# Exploring a nanobody's interface with ribosomal protein S8

The nanobody covers a surface of helices, short strands and loops on 30S ribosomal protein S8 from a Saprospiraceae bacterium, where charged side chains lie alongside hydrophobic ones.

Target sequence: MVKEKTKELYDKALKWIYRKKFYGVKAKIEPFEAPKTFQRKQDDSTIAPDITALRNERKSFFDIVLKKEARRRLAGKWRLMQELASRSGGKLYLFTPKGHHAFAERVVEKYGLEANIIRLF

Starting nanobody: EVQLVESGGGLVQAGGSLRLSCAASGFELPIEYAYWYRQAPGKEREWVAAITGGGRTNYADSVKGRFTISRDNSKNTVYLQMNSLKPEDTAVYYCNVLEILPDLPYGDYWGQGTQVTVSS

The two are predicted to dock like this:
């Protein structure tokens, strides 16, 4: 069974983001401006964060976590987002819907990521 | 052409030391984001150490206090100093560099690995 990043999940994530006093929000959902995409030099594939936002002039990066077989691909995406956040003085945040938290923790630990994992339930 | 070449692996007795090098060429910018991973036979690749923006370092719990990551930008080289080696450190060690360019492109490069074998 495949699950999608629904409007409900984005609404929960955005509610948390605004409550934490972030501004300048970009998101992969209407009516927001979509975040920048990043192109991989080696194969021209692209990735984009689900959400970006500013706090204290520092840009943070956010992804909504769904279980996926391609853990290596997610780790690559999150590592890039982590380093982009660090470069901007911000942080990487991973929003976990019910049933997805342990998966996110496992990937973060296995790949040595620095991420703030936030439950959305 | 971007290349990463690891060296310095070998056979060493438990308690011994090795220094791994990762020589980089073909990059547009000095190395800023570099990582060491390792993979033992039949196991998943695991993270070992990172050196990132501002020279900040971080280590997996299993190697803290024994391993040190460093870089020398004049030689475009990343190092992993491994002390107090244990048989469980036996693995192929991989260098990984993340290149983030100002516009939008990024590169995620891996070396071919160097074997480290720690005998009891």
């Amino acid at each position: 069974m495949v699950k999608e990043k629904t409007k409900e999940l984005y609404d929960k994530a955005l509610k948390w983001i605004y409550r934490k006093k972030f501004y300048g929000v970009k998101a992969k959902i209407e009516p927001f401006e979509a975040p920048k995409t990043f192109q991989r030099k080696q194969d021209d594939s692209t990735i984009a964060p689900d959400i970006t936002a500013l706090r204290n002039e520092r840009k943070s990066f956010f992804d909504i976590v769904l279980k996926k077989e391609a853990r290596r691909r997610l780790a690559g995406k999150w590592r890039l987002m982590q380093e982009l956040a660090s470069r901007s003085g911000g942080k990487l945040y991973l929003f976990t819907p019910k049933g997805h938290h342990a998966f996110a923790e496992r990937v973060v630990e296995k790949y040595g990521l620095e991420a703030n994992i936030i439950r959305l339930f | 052409e971007v290349q990463l070449v690891e060296s310095g692996g070998g056979l060493v007795q438990a308690g011994g030391s090795l220094r791994l090098s990762c020589a980089a060429s073909g990059f547009e910018l000095p190395i800023e984001y570099a990582y060491w991973y390792r993979q033992a036979p039949g196991k998943e690749r695991e993270w070992v150490a990172a050196i990132t923006g501002g020279g900040r370092t971080n280590y997996a719990d299993s190697v803290k206090g024994r391993f040190t990551i460093s870089r020398d930008n004049s030689k475009n080289t990343v190092y992993l100093q491994m002390n107090s080696l244990k048989p469980e450190d036996t693995a192929v060690y991989y260098c990984n560099v993340l290149e983030i360019l100002p516009d939008l492109p990024y590169g995620d490069y891996w070396g071919q690995g160097t074997q480290v074998t720690v005998s009891s």

Nothing here is measured: every structure and outcome is a computed prediction. Each candidate makes substitutions in the running best, initially the starting nanobody. Substituted residues always belong to the binder, and numbering is sequential along each chain, with no antibody scheme.

## 1. Thr52Asp + Tyr106His + Tyr109His

In CDR2, Thr52 touches target Glu83. In CDR3, Tyr106 nestles among target Phe38, Gln39, Arg40, Ile47 and Leu80, while Tyr109 meets target Gln42. What is the binding outcome of Thr52Asp + Tyr106His + Tyr109His?

Greatly impaired binding is predicted, with no reliable placement of the nanobody. Weaker hydrophobic packing or repulsion from target Glu83 could be responsible.

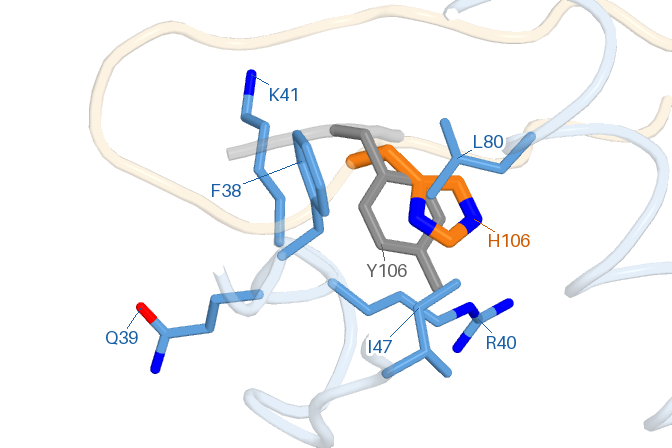
Tyr106His overlaid on the earlier pose near target Phe38, Ile47 and Leu80, with the old side chain gray, the new one orange and target residues blue. In every panel, a dashed line is a polar contact in that particular model; only those that persist from model to model count as bonds in the text.

## 2. Leu98Arg

Leu98 in CDR3 rests against target Leu80 and Glu83. How would you describe the impact of Leu98Arg on binding?

Strongly negative, by prediction. No convincing complex forms, perhaps because a long, positive side chain suits neither target Leu80 nor the neighbouring Arg79.

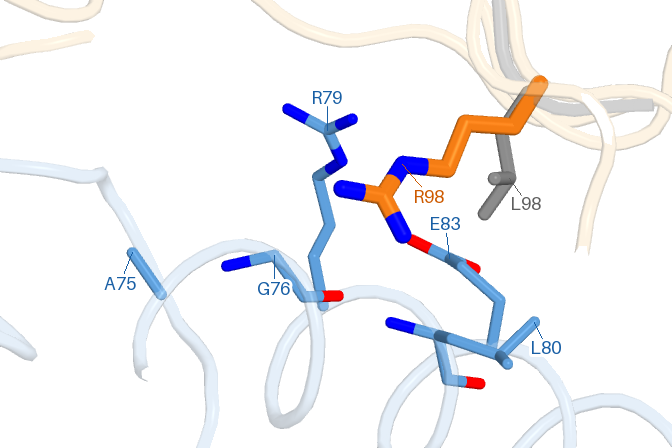
Leu98Arg overlaid on the earlier pose beside target Arg79, Leu80 and Glu83.

## 3. Arg56Lys + Ile100Val + Gly107Ala

Arg56 in CDR2 bonds with target Ser86 and Glu114. In CDR3, Ile100 lies against target Leu80, Leu84 and Arg87, and Gly107 grazes target Lys41 and Gln42. Is the effect of Arg56Lys + Ile100Val + Gly107Ala on affinity positive, negative or null?

The computed effect is sharply negative, and the docking becomes uncertain. Even conservative substitutions may disturb a close fit, though none can be singled out.

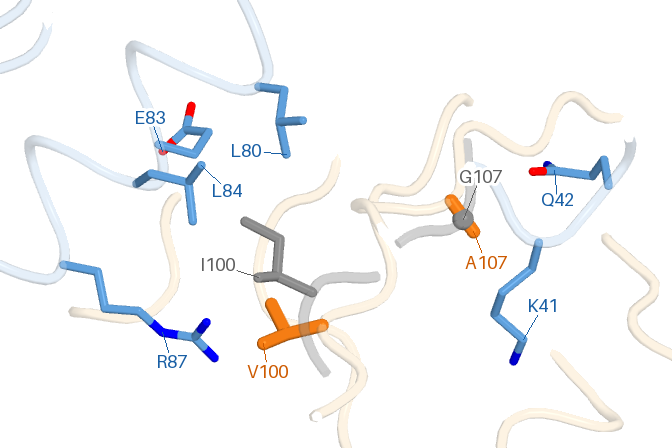
Ile100Val + Gly107Ala overlaid on the earlier pose near target Lys41, Gln42, Leu84 and Arg87.

## 4. Tyr33Phe + Tyr106Met

Tyr33 in CDR1 touches target Glu83, and Tyr106 occupies the pocket by target Phe38. Should I worry about what Tyr33Phe + Tyr106Met does to binding?

Yes, binding is predicted to worsen greatly, with no dependable pose. Flexible methionine may replace a flat ring poorly, although the hydroxyl of binder Tyr33 could also matter.

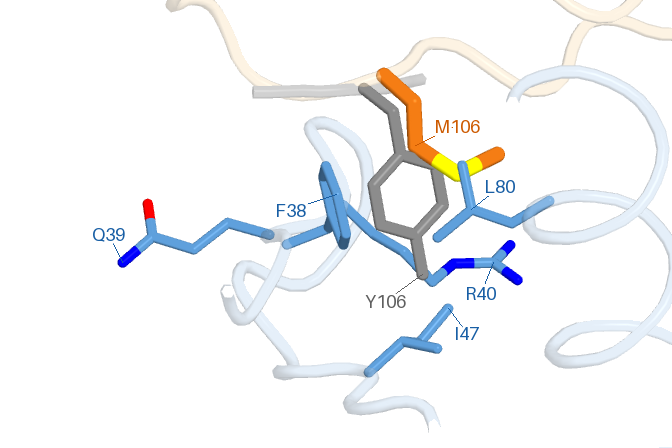
Tyr106Met among target Phe38, Arg40, Ile47 and Leu80.

## 5. Leu98Ala

Leu98 contacts the target helix at Leu80 and Glu83. How does binding fare with Leu98Ala?

Modelled binding is severely impaired, and no clear arrangement emerges. Together with the arginine result, this suggests the position needs both bulk and hydrophobicity.

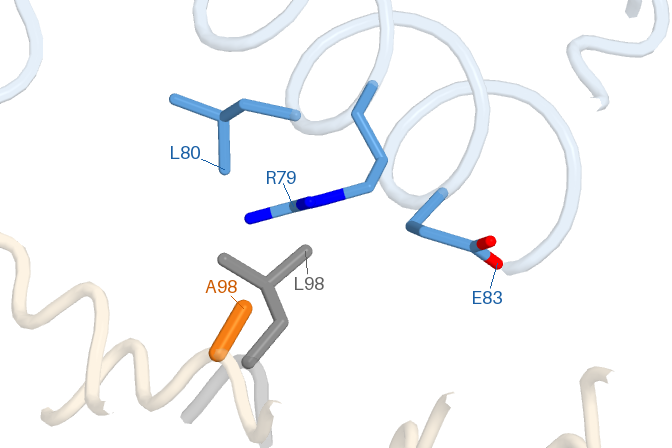
Leu98Ala overlaid on the earlier pose beside target Arg79, Leu80 and Glu83.

## 6. Leu101Ile + Tyr109Asp

In CDR3, Leu101 leans on target Lys41 and Tyr109 on target Gln42. What impact does Leu101Ile + Tyr109Asp have?

A strongly negative one is expected. The nanobody cannot be placed reliably, possibly because altered branching or the missing ring unsettles CDR3.

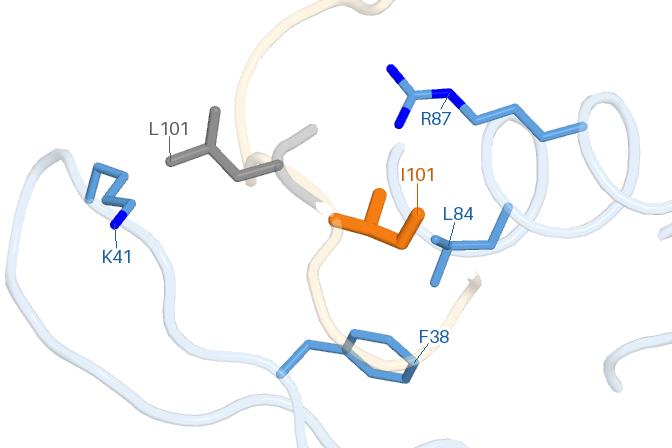
Leu101Ile with target Phe38, Lys41, Leu84 and Arg87.

## 7. Asn96Asp

Asn96 in CDR3 hydrogen-bonds to target Arg79. Does Asn96Asp raise affinity, lower it or leave it alone?

It lowers predicted affinity steeply, leaving no trustworthy pose. An acid beside arginine looks attractive, so the contacts do not explain this. Asparagine's ability to donate a hydrogen bond may matter.

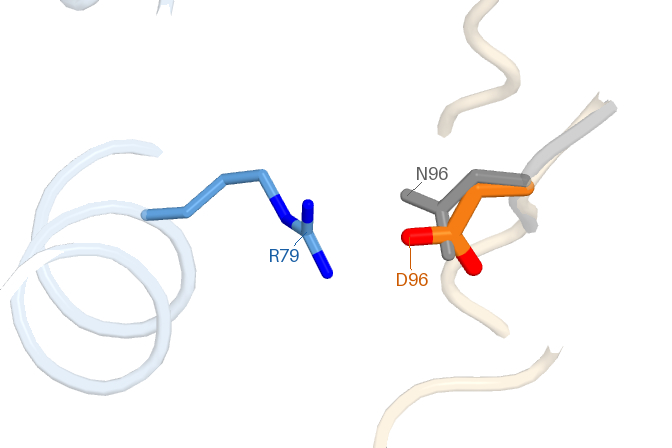
Asn96Asp overlaid on the earlier pose beside target Arg79.

## 8. Tyr35Asn + Asp108Asn

Tyr35 in CDR1 lies against target Arg79 and hydrogen-bonds to target Glu83. Asp108 in CDR3 forms a salt bridge with the same arginine. Is Tyr35Asn + Asp108Asn cause for concern?

Yes, much weaker binding is predicted, without a settled complex. Removing both a ring and a charge plausibly leaves target Arg79 poorly accommodated.

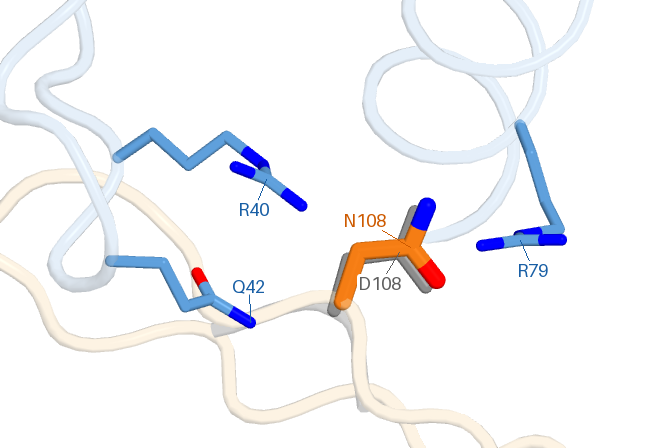
Asp108Asn overlaid on the earlier pose near target Arg40, Gln42 and Arg79.

## 9. Tyr35Thr + Glu99Gln

Tyr35 contacts target Arg79 and Glu83, while Glu99 in CDR3 pairs with target Lys41. What happens to binding with Tyr35Thr + Glu99Gln?

It is greatly impaired in the prediction, and the pose is uncertain. Threonine's shorter reach, the loss of glutamate's charge, or both could account for it.

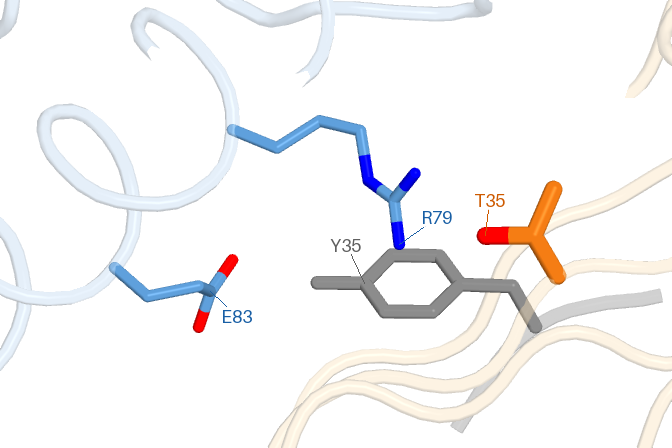
Tyr35Thr with target Arg79 and Glu83.

## 10. Tyr106Gln

Tyr106 fills the pocket lined by target Phe38, Ile47 and Leu80. How would you describe the impact of Tyr106Gln?

Strongly negative, as modelled, with no credible docking. This lone substitution suggests that a polar amide cannot stand in for the ring.

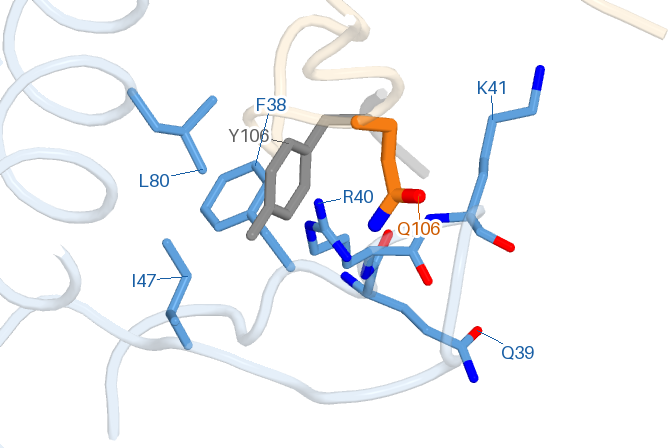
Tyr106Gln overlaid on the earlier pose among target Phe38, Ile47 and Leu80.

## 11. Tyr106Phe

Besides filling that pocket, Tyr106 makes backbone hydrogen bonds with target Gln39 and Lys41. Is the effect of Tyr106Phe on affinity positive, negative or null?

The predicted effect is positive, and this candidate becomes the running best. Phenylalanine keeps the same contacts. Elsewhere, binder Asp103 gains a salt bridge with target Lys36, while binder Glu28 loses one with target Lys41. The pocket apparently prefers a hydrophobic ring and needs no hydroxyl, consistent with the histidine, methionine and glutamine candidates.

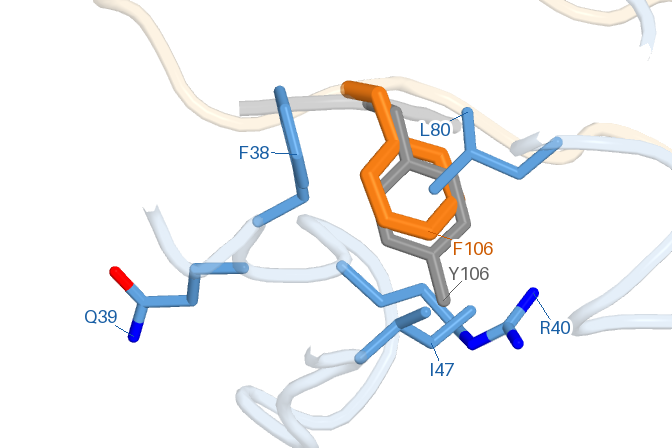
Tyr106Phe among target Phe38, Gln39, Arg40, Ile47 and Leu80.

## 12. Leu29Phe + Leu104Asn + Pro105Lys

In the running best, Leu29 in CDR1 and Leu104 in CDR3 make no lasting target contact, while Pro105 touches target Gln39 and Lys41. Should I worry about Leu29Phe + Leu104Asn + Pro105Lys?

No, it is predicted to enhance binding greatly, and all three substitutions carry forward. Asn104 meets target Phe38 and forms a backbone-to-backbone hydrogen bond with target Gln39. Lys105 only brushes that glutamine, and Phe29 has no stable target partner. Extra backbone pairing may outweigh the salt bridges lost by binder Glu99 and Asp103, but no substitution is tested alone.

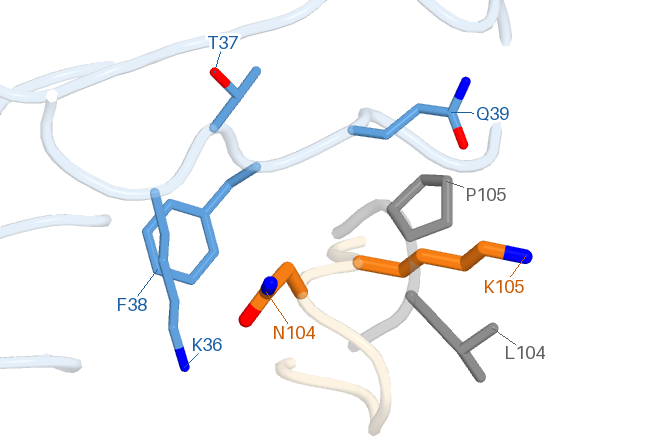
Leu104Asn + Pro105Lys near target Phe38 and Gln39, with the old binder overlaid on the new pose.

## 13. Thr52Tyr + Leu101Tyr

Thr52 touches target Glu83, and Leu101 rests on target Lys41. What is the binding outcome of Thr52Tyr + Leu101Tyr?

Improved binding is predicted, making this the running best. Tyr52 hydrogen-bonds to the backbone of target Gly112 and lies against target Glu114, while Tyr101 keeps the lysine contact. Binder Tyr33 gains contacts with target Gln82, Ser86 and Glu114, although binder Tyr35 loses its bond to target Glu83. A closer fit to the target loop may explain the pair's advantage.

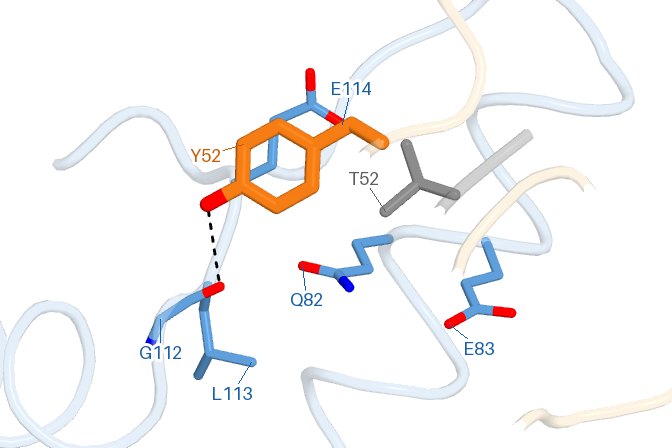
Thr52Tyr with target Glu83, Gly112 and Glu114.

## 14. Tyr52Asp

Tyr52 now reaches target Gly112 and Glu114. What impact does Tyr52Asp have on binding?

A negative one is computed, so tyrosine stays. Asp52 makes no sustained target contact, and binder Tyr33 loses its recent gains. Aspartate is probably too short, and its charge may be unwelcome near target Glu114.

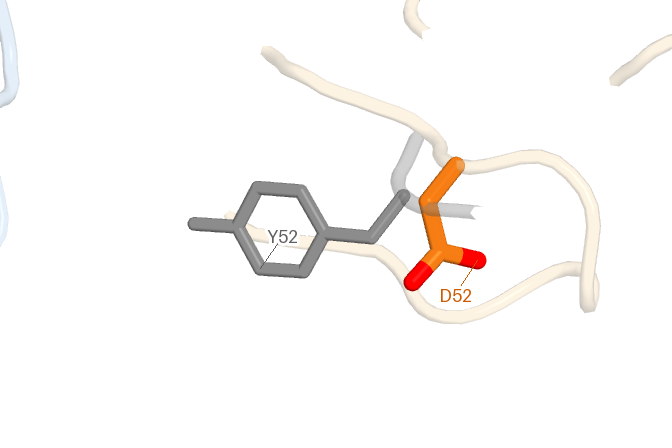
Tyr52Asp with the old binder overlaid on the new pose and no target residue close enough to draw.

## 15. Tyr35Phe + Val97Pro

Tyr35 sits against target Arg79 and Gly112, hydrogen-bonding to the latter's backbone and to target Gln82. Val97 in CDR3 grazes target Arg79. Does Tyr35Phe + Val97Pro raise affinity, lower it or leave it alone?

It lowers predicted affinity greatly. Phe35 keeps the packing but loses both hydrogen bonds, while Pro97 remains marginal to the interface. The missing hydroxyl is a plausible cause, though proline could also distort the base of CDR3.

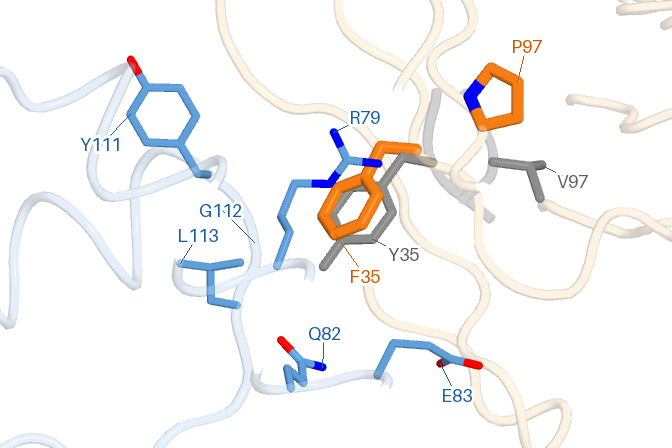
Tyr35Phe + Val97Pro near target Arg79, Gln82 and Gly112.

## 16. Glu32Asp + Tyr101Asn + Tyr109Phe

Glu32 in CDR1 skims target Ser86 and Arg87, Tyr101 rests on target Lys41, and Tyr109 brushes target Lys41 and Gln42. Is Glu32Asp + Tyr101Asn + Tyr109Phe cause for concern?

No, predicted binding is about the same, and the running best stays. Asp32 forms a salt bridge with target Arg87, Asn101 nearly loses target Lys41, and Phe109 remains peripheral. Binder Glu99 regains its bridge to that lysine, so added charge pairing may offset lost packing.

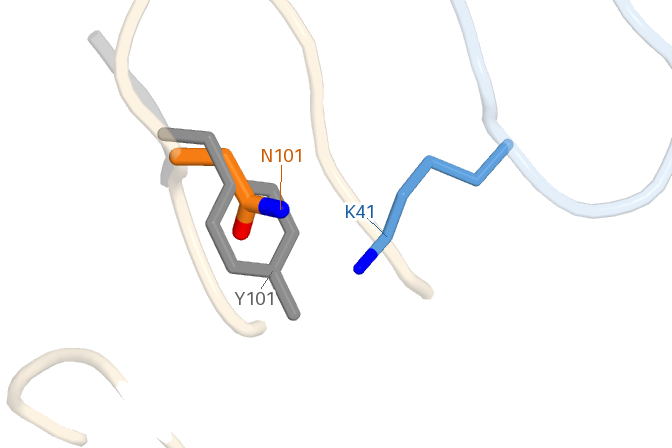
Tyr101Asn beside target Lys41.

## 17. Tyr101Phe

Tyr101 lies along target Lys41. How does binding fare with Tyr101Phe?

Modelled binding is impaired, so tyrosine is kept. Phe101 still touches the lysine, leaving no local explanation. Farther away, binder Tyr33 loses target Gln82, Ser86 and Glu114 and bonds to target Arg87, which suggests a shifted pose.

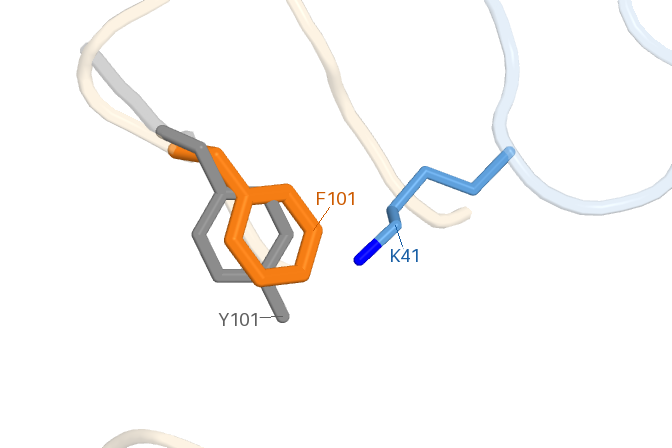
Tyr101Phe beside target Lys41.

## 18. Asn96Arg + Asp108Gly

Asn96 hydrogen-bonds to target Arg79. Asp108 now forms a salt bridge with target Arg40 and bonds through its backbone to target Gln42. How would you describe the impact of Asn96Arg + Asp108Gly?

Negative, by prediction, so neither substitution is kept. Arg96 brings positive charge close to target Arg40 and Arg79, while Gly108 retains only the backbone bond. Repulsion and the lost salt bridge may both contribute.

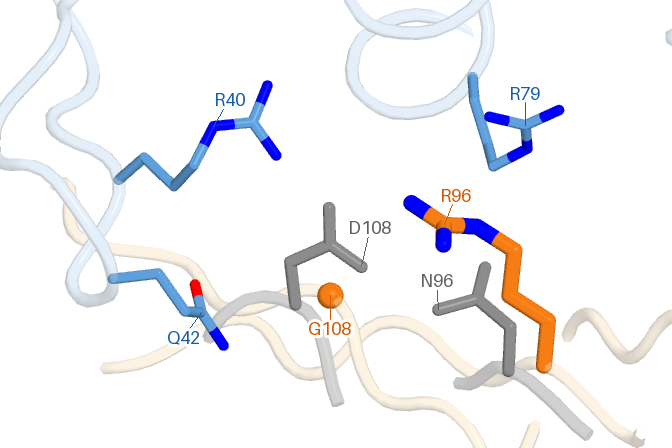
Asn96Arg + Asp108Gly near target Arg40, Gln42 and Arg79.

## What does this target want from a binder?

The best design overall is candidate 13, predicted to bind far better than the start. It carries Leu29Phe + Thr52Tyr + Leu101Tyr + Leu104Asn + Pro105Lys + Tyr106Phe.

Final sequence: EVQLVESGGGLVQAGGSLRLSCAASGFEFPIEYAYWYRQAPGKEREWVAAIYGGGRTNYADSVKGRFTISRDNSKNTVYLQMNSLKPEDTAVYYCNVLEIYPDNKFGDYWGQGTQVTVSS

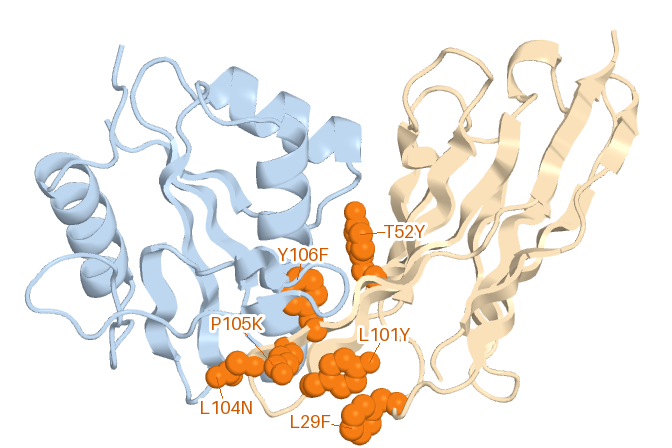
The whole final complex, with the target pale blue, the binder pale orange and side chains that differ from the start as orange spheres.

The predictions favor a hydrophobic core: binder Phe106 among target Phe38, Ile47 and Leu80, with binder Leu98 and Ile100 against the adjoining helix. Binder Asn104 and Phe106 pair with the target backbone around Gln39, although Asn104 is tested only as part of a group.

Around that core, they favor neutral Asn96 and acidic Asp108 on the binder, facing target Arg79 and Arg40 respectively. Binder tyrosines 33, 35 and 52 supply rings and hydrogen bonds around target Gln82, Gly112 and Glu114, and binder Arg56 pairs with that glutamate. At binder position 101, tyrosine is preferred to phenylalanine.

The predictions argue against shrinking or charging binder Leu98, giving position 96 either charge, placing aspartate at 52, or losing the six-membered ring at 106. Every candidate that replaces binder Tyr35 also fares much worse, though always alongside another substitution.